# Substitutions in a nanobody against sulfurtransferase TusA

Target, sulfurtransferase TusA from Actinomycetes: MTGPDEVTRPAAPTAPAEVLDCRGQRCPLPVIGLARRLPELPVGAVLRVLADDPAAAVDIPAWCRMRGQEFVAAHSEGPGYEVRRTH

Starting nanobody, numbered sequentially along the chain: EVQVVESGGGLVQPGGSLRLSCAASGFTSTSEWSFIAWYRQAPGNQHERVAIILNIGMIFYPDSVKGRFTISRDNAKNTGYLQMNSLKSEDTAVYYCARGVVDEDRLKWDEYWGQGTQVTVSS

Computed backbone of the complex, before any changes:
Amino acid sequence: MTGPDEVTRPAAPTAPAEVLDCRGQRCPLPVIGLARRLPELPVGAVLRVLADDPAAAVDIPAWCRMRGQEFVAAHSEGPGYEVRRTH
Amino acid sequence: EVQVVESGGGLVQPGGSLRLSCAASGFTSTSEWSFIAWYRQAPGNQHERVAIILNIGMIFYPDSVKGRFTISRDNAKNTGYLQMNSLKSEDTAVYYCARGVVDEDRLKWDEYWGQGTQVTVSS
């Protein structure tokens, strides 16, 4: 989308979330999995990362900021994080 | 055989600084996802990761040390560093260096730990 309408559109999921299960893994392994899997999905897709290491709450949003990807949410059902591929 | 050795701990007054070193040998991984991490543990507390640096240059800190601690590395010496500034009594702990060697194909890693070095912040 190259028009101004892109700016006014709310950021909603454009594809079903795929789940990358990294529970039981210590950080930074979930971030590594995220970084490898996300480029394999279409732009606009959402990847749901399951991670139970408390450091993931720091690492995953920081990774998104460093790589220009969208941190969508931390899920209330325990250790889930949603990241959208933006490019 | 991988060996990891920390050094640089000691007694320092509040507001002071220390620089910890983490030298490794027998470690030759070139994976961009391999890492150096620093953890600390005080009596009665769980391990807390205070810094991590990945080979690709990504660095993470928790809020408890952000702005005061700086992790770095010297790849030629296979050595990581933790510069700790503006130290507080709450920073008193045994500090451990962990080195991760990542198998990117399996999303696995081997983790090597040093013996720990004591940091005491007291007047």

All structures and effects on binding were computed predictions, not measurements.

## Design 1: W33→R + F60→H

Predicted binding of the W33→R + F60→H variant showed a loss relative to the starting nanobody, the initial template. Aromatic residues in CDR1 and CDR2 became more polar, but neither nanobody could be placed reliably on the target, so no contact explained the loss.

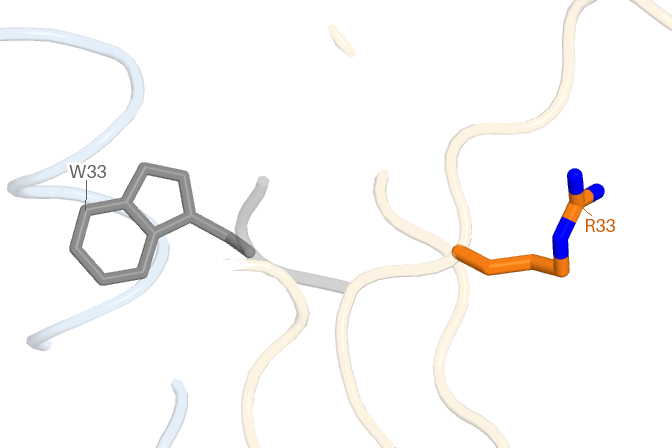
W33→R with the previous binder overlaid on the new pose, old side chain gray and new orange; target residues, blue in close-ups, are here too distant to appear. The close-ups each come from a single predicted structure, whose polar contacts are dashed; the description keeps to bonds found in a majority of the models.

## Design 2: L54→G + M58→I

Given L54→G + M58→I, binding was expected to diminish. CDR2 lost one hydrophobic side chain and had another made branched, but the binding mode remained uncertain, as did the cause.

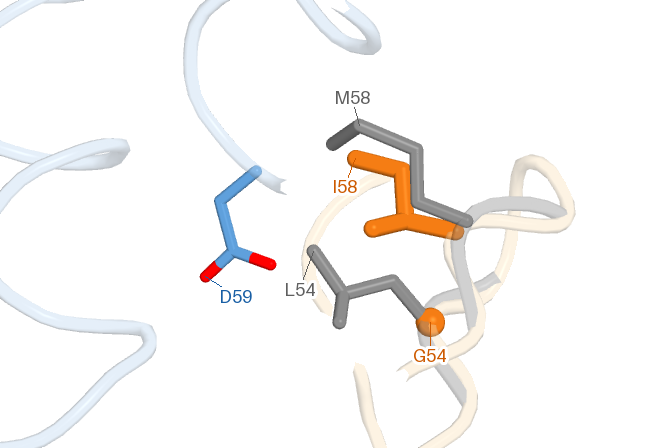
L54→G + M58→I with target D59, the previous binder overlaid on the new pose.

## Design 3: W33→M + F35→W

The W33→M + F35→W variant was predicted to bind more weakly than the template. One CDR1 side chain shrank and another grew, again without a dependable complex to interpret.

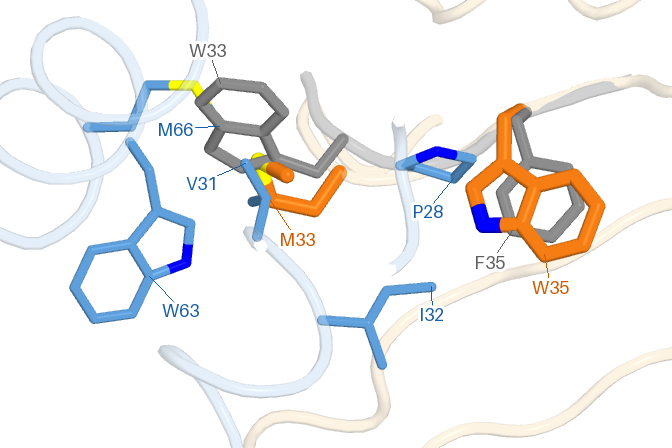
W33→M + F35→W with target P28, V31, I32, W63 and M66, the previous binder overlaid on the new pose.

## Design 4: F60→A + E104→Y

With F60→A + E104→Y, modelled binding rose sharply, and this design became the template. A defined complex emerged, in which A60 in CDR2 grazed the helical target residues V58, D59 and A62, while Y104 in CDR3 lay against target I32, G33 and R36. Alanine may have relieved crowding and tyrosine may have added packing surface, but their contributions were not separated.

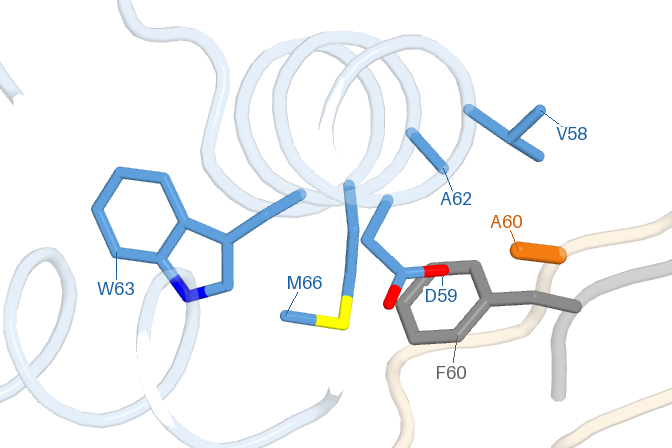
F60→A with target V58, D59, A62, W63 and M66.

## Design 5: A60→I + Y104→Q

Predicted binding after A60→I + Y104→Q was much weaker. I60 pressed against target D59, whereas Q104 kept only a slight contact with target R36. The binder also lost the D105 salt bridge to target R36, V102 packing with target I32 and W109 packing with target R26. Added bulk at 60, removal of the ring at 104, or both may have displaced CDR3.

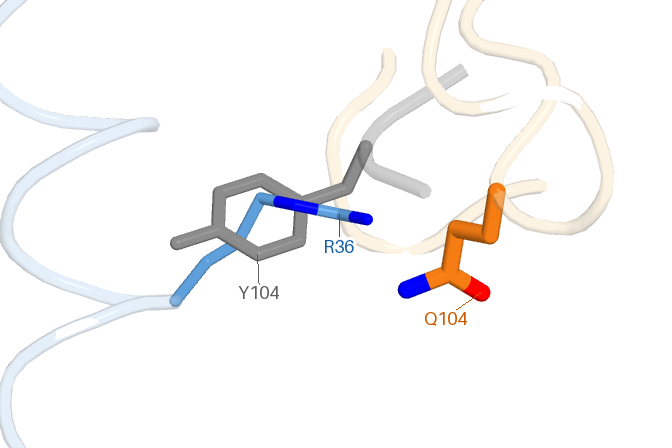
Y104→Q with target R36, the previous binder overlaid on the new pose.

## Design 6: I59→L + A60→Y

The computed verdict on I59→L + A60→Y was strongly destabilizing for binding. Both CDR2 residues had lightly contacted target A62, and the variant could no longer be positioned reliably. Together with the uncertain placement of every design carrying F60, this suggested too little room for an aromatic ring there.

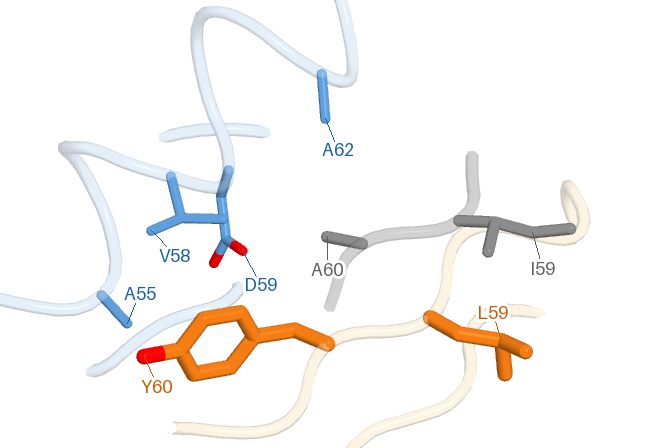
I59→L + A60→Y with target A55, V58, D59 and A62.

## Design 7: I56→F + W109→A

For I56→F + W109→A, the predicted result was a gain in binding, and both substitutions entered the template. In CDR2, I56 had packed against target M66 alone, while F56 also reached target W63, a pair well suited to an aromatic ring. In CDR3, alanine gave up the tryptophan's contacts along target R26 to L29, retaining only a touch on L29. Binder L54 gained packing with target I32, and V102 with target P28 and L29, which may have compensated.

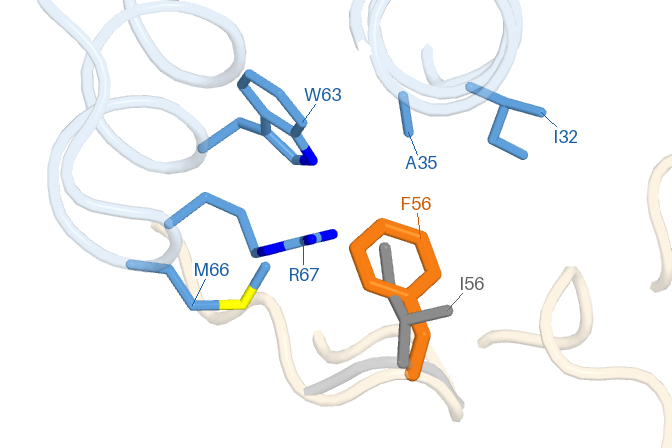
I56→F with target I32, A35, W63, M66 and R67.

## Design 8: Y104→W + E111→S

Y104→W + E111→S was expected to reduce binding. W104 covered target I32, G33 and R36 as tyrosine had, while serine dropped a marginal CDR3 contact with target R26. The D105 salt bridge to target R36 and L107 packing with target L29 disappeared, possibly because the loop shifted.

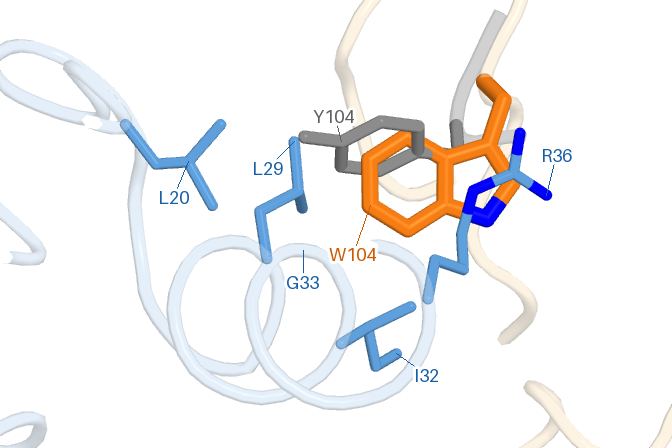
Y104→W with target L20, L29, I32, G33 and R36.

## Design 9: Y104→E + E111→D

The Y104→E + E111→D variant had weaker predicted binding than the template. E104 exchanged the ring's packing for a backbone hydrogen bond with target R36, and D111 formed a salt bridge with target R26. These polar gains apparently did not offset the losses, which included V102 against target P28, L107 against target L29 and the D105 salt bridge.

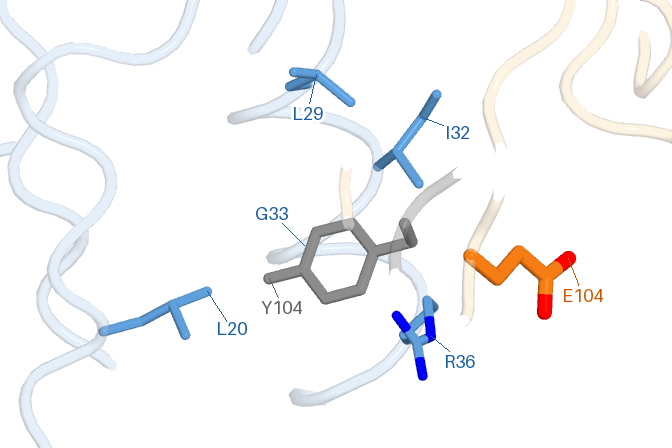
Y104→E with target L20, L29, I32, G33 and R36.

## Design 10: Y104→E + A109→I

Modelled binding went up with Y104→E + A109→I, and this design became the template. E104 gave up target I32 and G33 but packed against target R36 and made a backbone hydrogen bond with it. I109 rested on target L29, which alanine had only brushed, although V102 left target P28 and L29. Since design 9 shared Y104→E, the difference plausibly came from better hydrophobic contact at 109, retention of E111, or both.

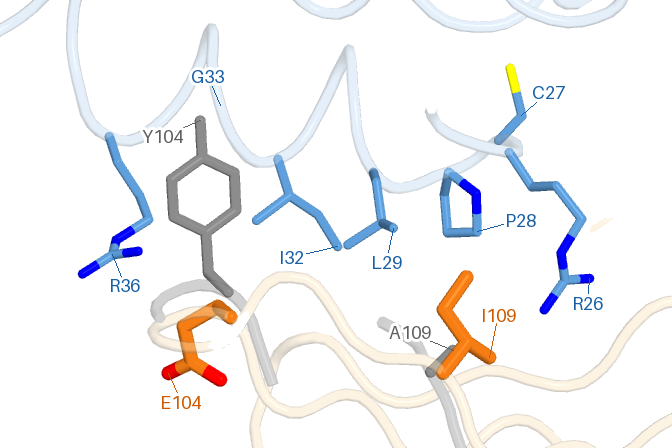
Y104→E + A109→I with target R26, P28, L29, I32 and R36.

## Design 11: F56→D + I109→A

After F56→D + I109→A, computed binding was far weaker. D56 made a salt bridge and a backbone hydrogen bond with target R67 but abandoned target W63 and M66. A109 scarcely reached target L29, though V102 regained that contact, and A60 lost its packing with target V58. The polar bonds appeared to be a poor exchange for hydrophobic burial at two sites.

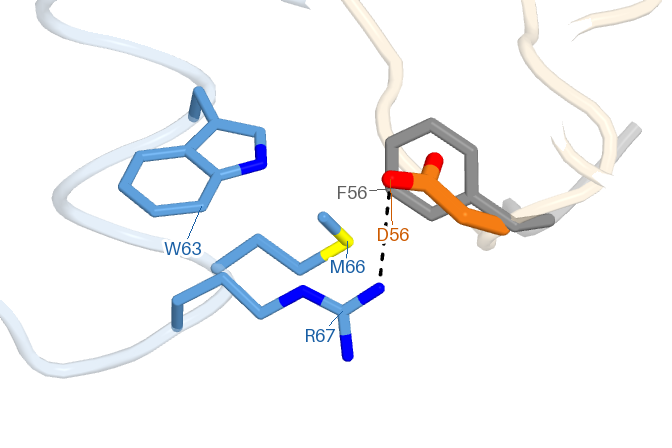
F56→D with target W63, M66 and R67.

## Design 12: F56→Y + L107→T

F56→Y + L107→T was predicted to be strongly destabilizing for binding. Y56 hydrogen-bonded to target W63 instead of packing against it, and lay against target M66 and R67. In CDR3, leucine had covered target Q25 and L29, whereas the shorter threonine hardly met L29. E104 lost target R36 and A60 lost target V58. Binder R106 moved against target I32 and R36, bringing two positive charges together, which may have added to the cost.

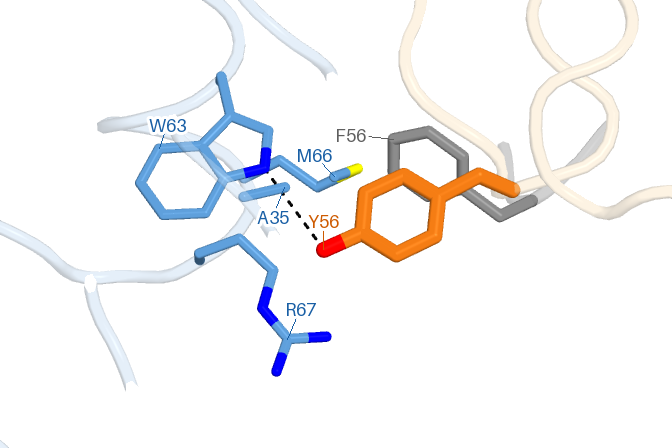
F56→Y with target A35, W63, M66 and R67.

## Design 13: D105→W + L107→V

The prediction for D105→W + L107→V was a loss of binding relative to the template. Tryptophan removed the salt bridge to target R36 and found no lasting contact in return. V107 kept target Q25 but not L29, and A60 slipped from target V58. Both the missing charge and the shorter side chain could have contributed.

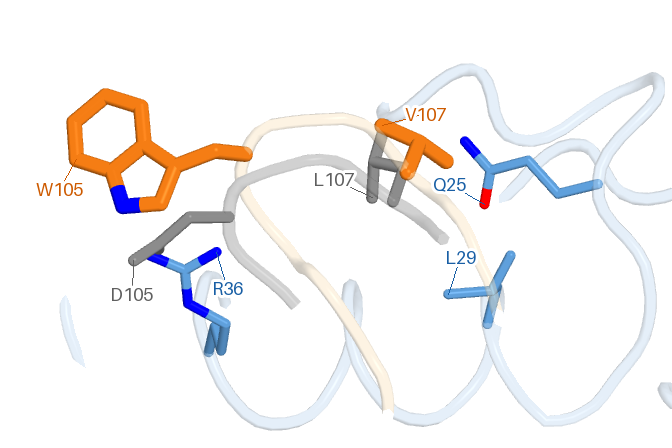
D105→W + L107→V with target Q25, L29 and R36.

## Design 14: G57→W + I109→W

Given G57→W + I109→W, binding was expected to diminish greatly. In CDR2, a faint glycine contact with target M66 gave way to packing against target A35 and R67, while W109 spread from target L29 to P28 and I32. However, F56 lost target M66, A60 lost target V58 and E104 lost its backbone hydrogen bond. The large rings seemed to make their contacts at the expense of existing ones.

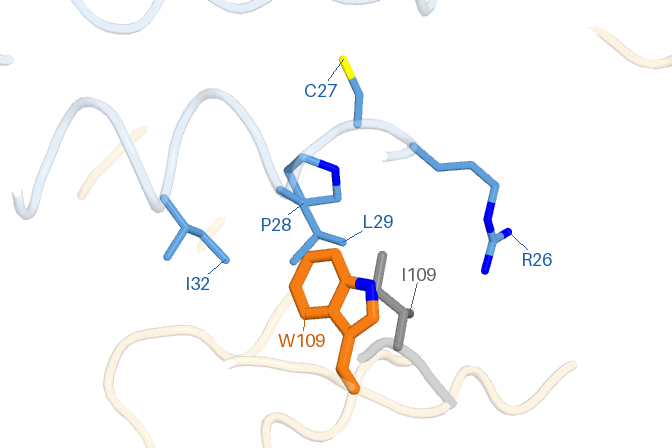
I109→W with target R26, C27, P28, L29 and I32.

## Design 15: F56→D + I109→T

The F56→D + I109→T variant was predicted to bind much more weakly than the template. D56 again traded target W63 and M66 for a salt bridge with target R67, T109 only skimmed target L29, and A60 shifted from target V58 to D59. As in design 11, reduced hydrophobic packing at both substituted sites was a likely cause.

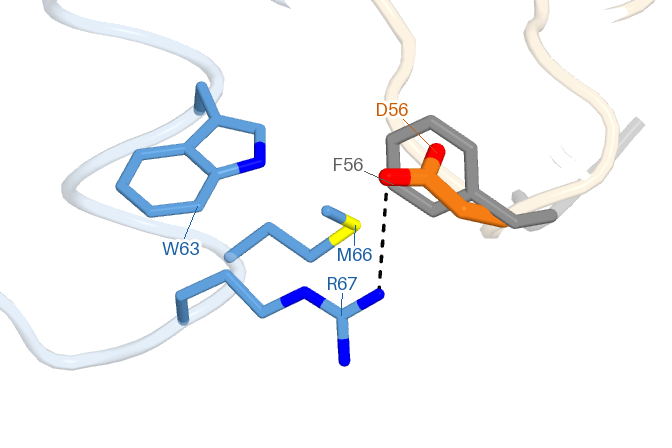
F56→D with target W63, M66 and R67.

## Design 16: F35→I + L107→I

With F35→I + L107→I, modelled binding fell steeply. Binder I35 still met target P28, but I107 made only glancing contact with target Q25 and L29, and A60 lost target V58. Leucine's shape may have mattered, as may the stacking of an aromatic ring on proline, although these modest contact changes did not fully explain so large a drop.

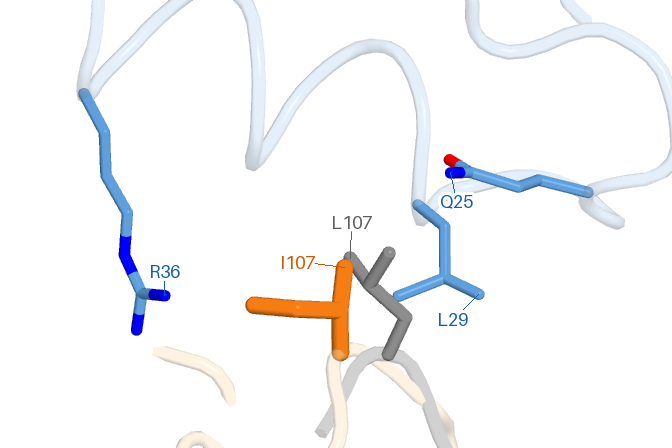
L107→I with target Q25, L29 and R36.

## Design 17: F56→L + I59→T

Predicted binding after F56→L + I59→T was about the same, and the template was kept. L56 held target M66 without W63, and binder T59 touched target A62 as lightly as isoleucine had. An aromatic ring at 56 therefore appeared dispensable.

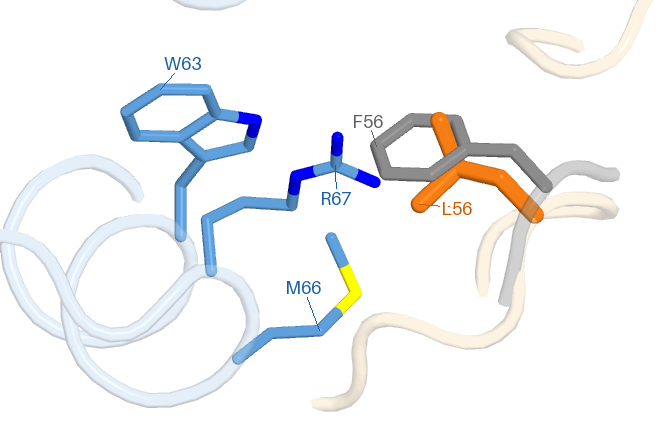
F56→L with target W63, M66 and R67.

## Design 18: L54→F + A60→I

The computed effect of L54→F + A60→I was destabilizing for binding. F54 kept target P28 but lost target I32, while I60 extended from target V58 to D59 and A62. Binder M58 lost target D59 and E104 lost its backbone hydrogen bond, although binder K66 moved away from the like-charged target R65. The larger residues may have kept CDR2 from seating closely.

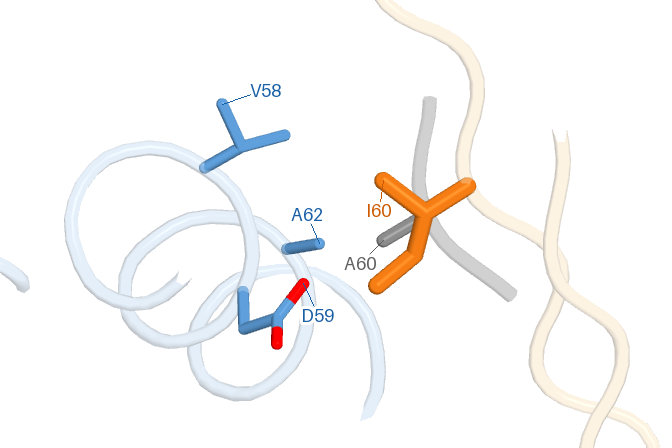
A60→I with target V58, D59 and A62.

## Design 19: F56→S + G100→A

For F56→S + G100→A, predicted binding was roughly on par with the template, which was retained. S56 still contacted target M66 but not W63, position 100 in CDR3 made no persistent contact with either residue present, and L107 gained target I32. Unless G100→A compensated, position 56 tolerated a small, uncharged residue.

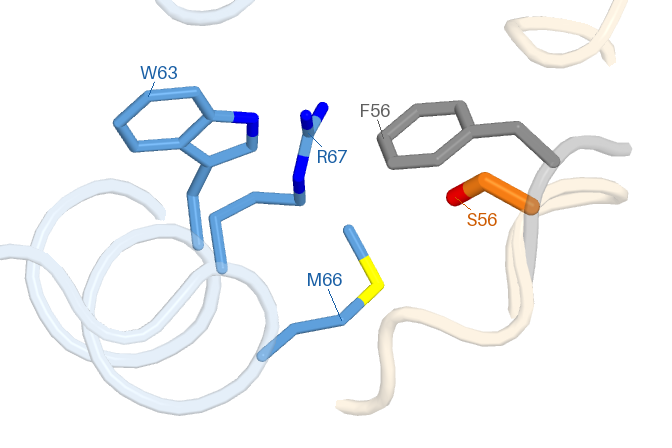
F56→S with target W63, M66 and R67.

## Final template: I56→F + F60→A + W109→I

Design 10 ranked highest, with a confidently modelled interface and far stronger predicted binding than the start. Position 104 had returned to its original glutamate, leaving three net substitutions.

Final sequence: EVQVVESGGGLVQPGGSLRLSCAASGFTSTSEWSFIAWYRQAPGNQHERVAIILNFGMIAYPDSVKGRFTISRDNAKNTGYLQMNSLKSEDTAVYYCARGVVDEDRLKIDEYWGQGTQVTVSS

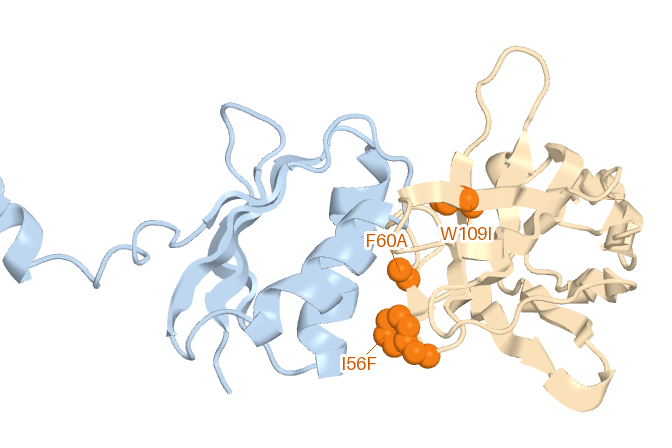
The final complex, with the target pale blue, the binder pale orange and side chains differing from the start as orange spheres.

The predictions favored a binder that covered two largely hydrophobic areas. On the first, a target loop and the following helix, binder F35, I52 and L54 met target P28, binder W33, L54 and V102 met target I32, and L107 and I109 met target L29. Medium-sized aliphatic residues suited the last two positions, specifically leucine at 107. On the second helix, binder F56 and M58 covered target W63 and M66, with a small residue, alanine, preferred at 60 beside target V58. Leucine or serine at 56 also appeared acceptable.

Charge pairs completed the favored interface: D105 with target R36, E111 with target R26, and framework R49 with target D59. Either glutamate or tyrosine at 104 could engage target R36.

The predictions disfavored designs with bulky residues at 60, aspartate or tyrosine at 56, phenylalanine at 54, tryptophans at both 57 and 109, β-branched residues at 107, or no acid at 105. Because substitutions were made in pairs, these single-position preferences remained inferences. Overall, new salt bridges or larger side chains tended not to improve predicted binding when they displaced existing hydrophobic packing.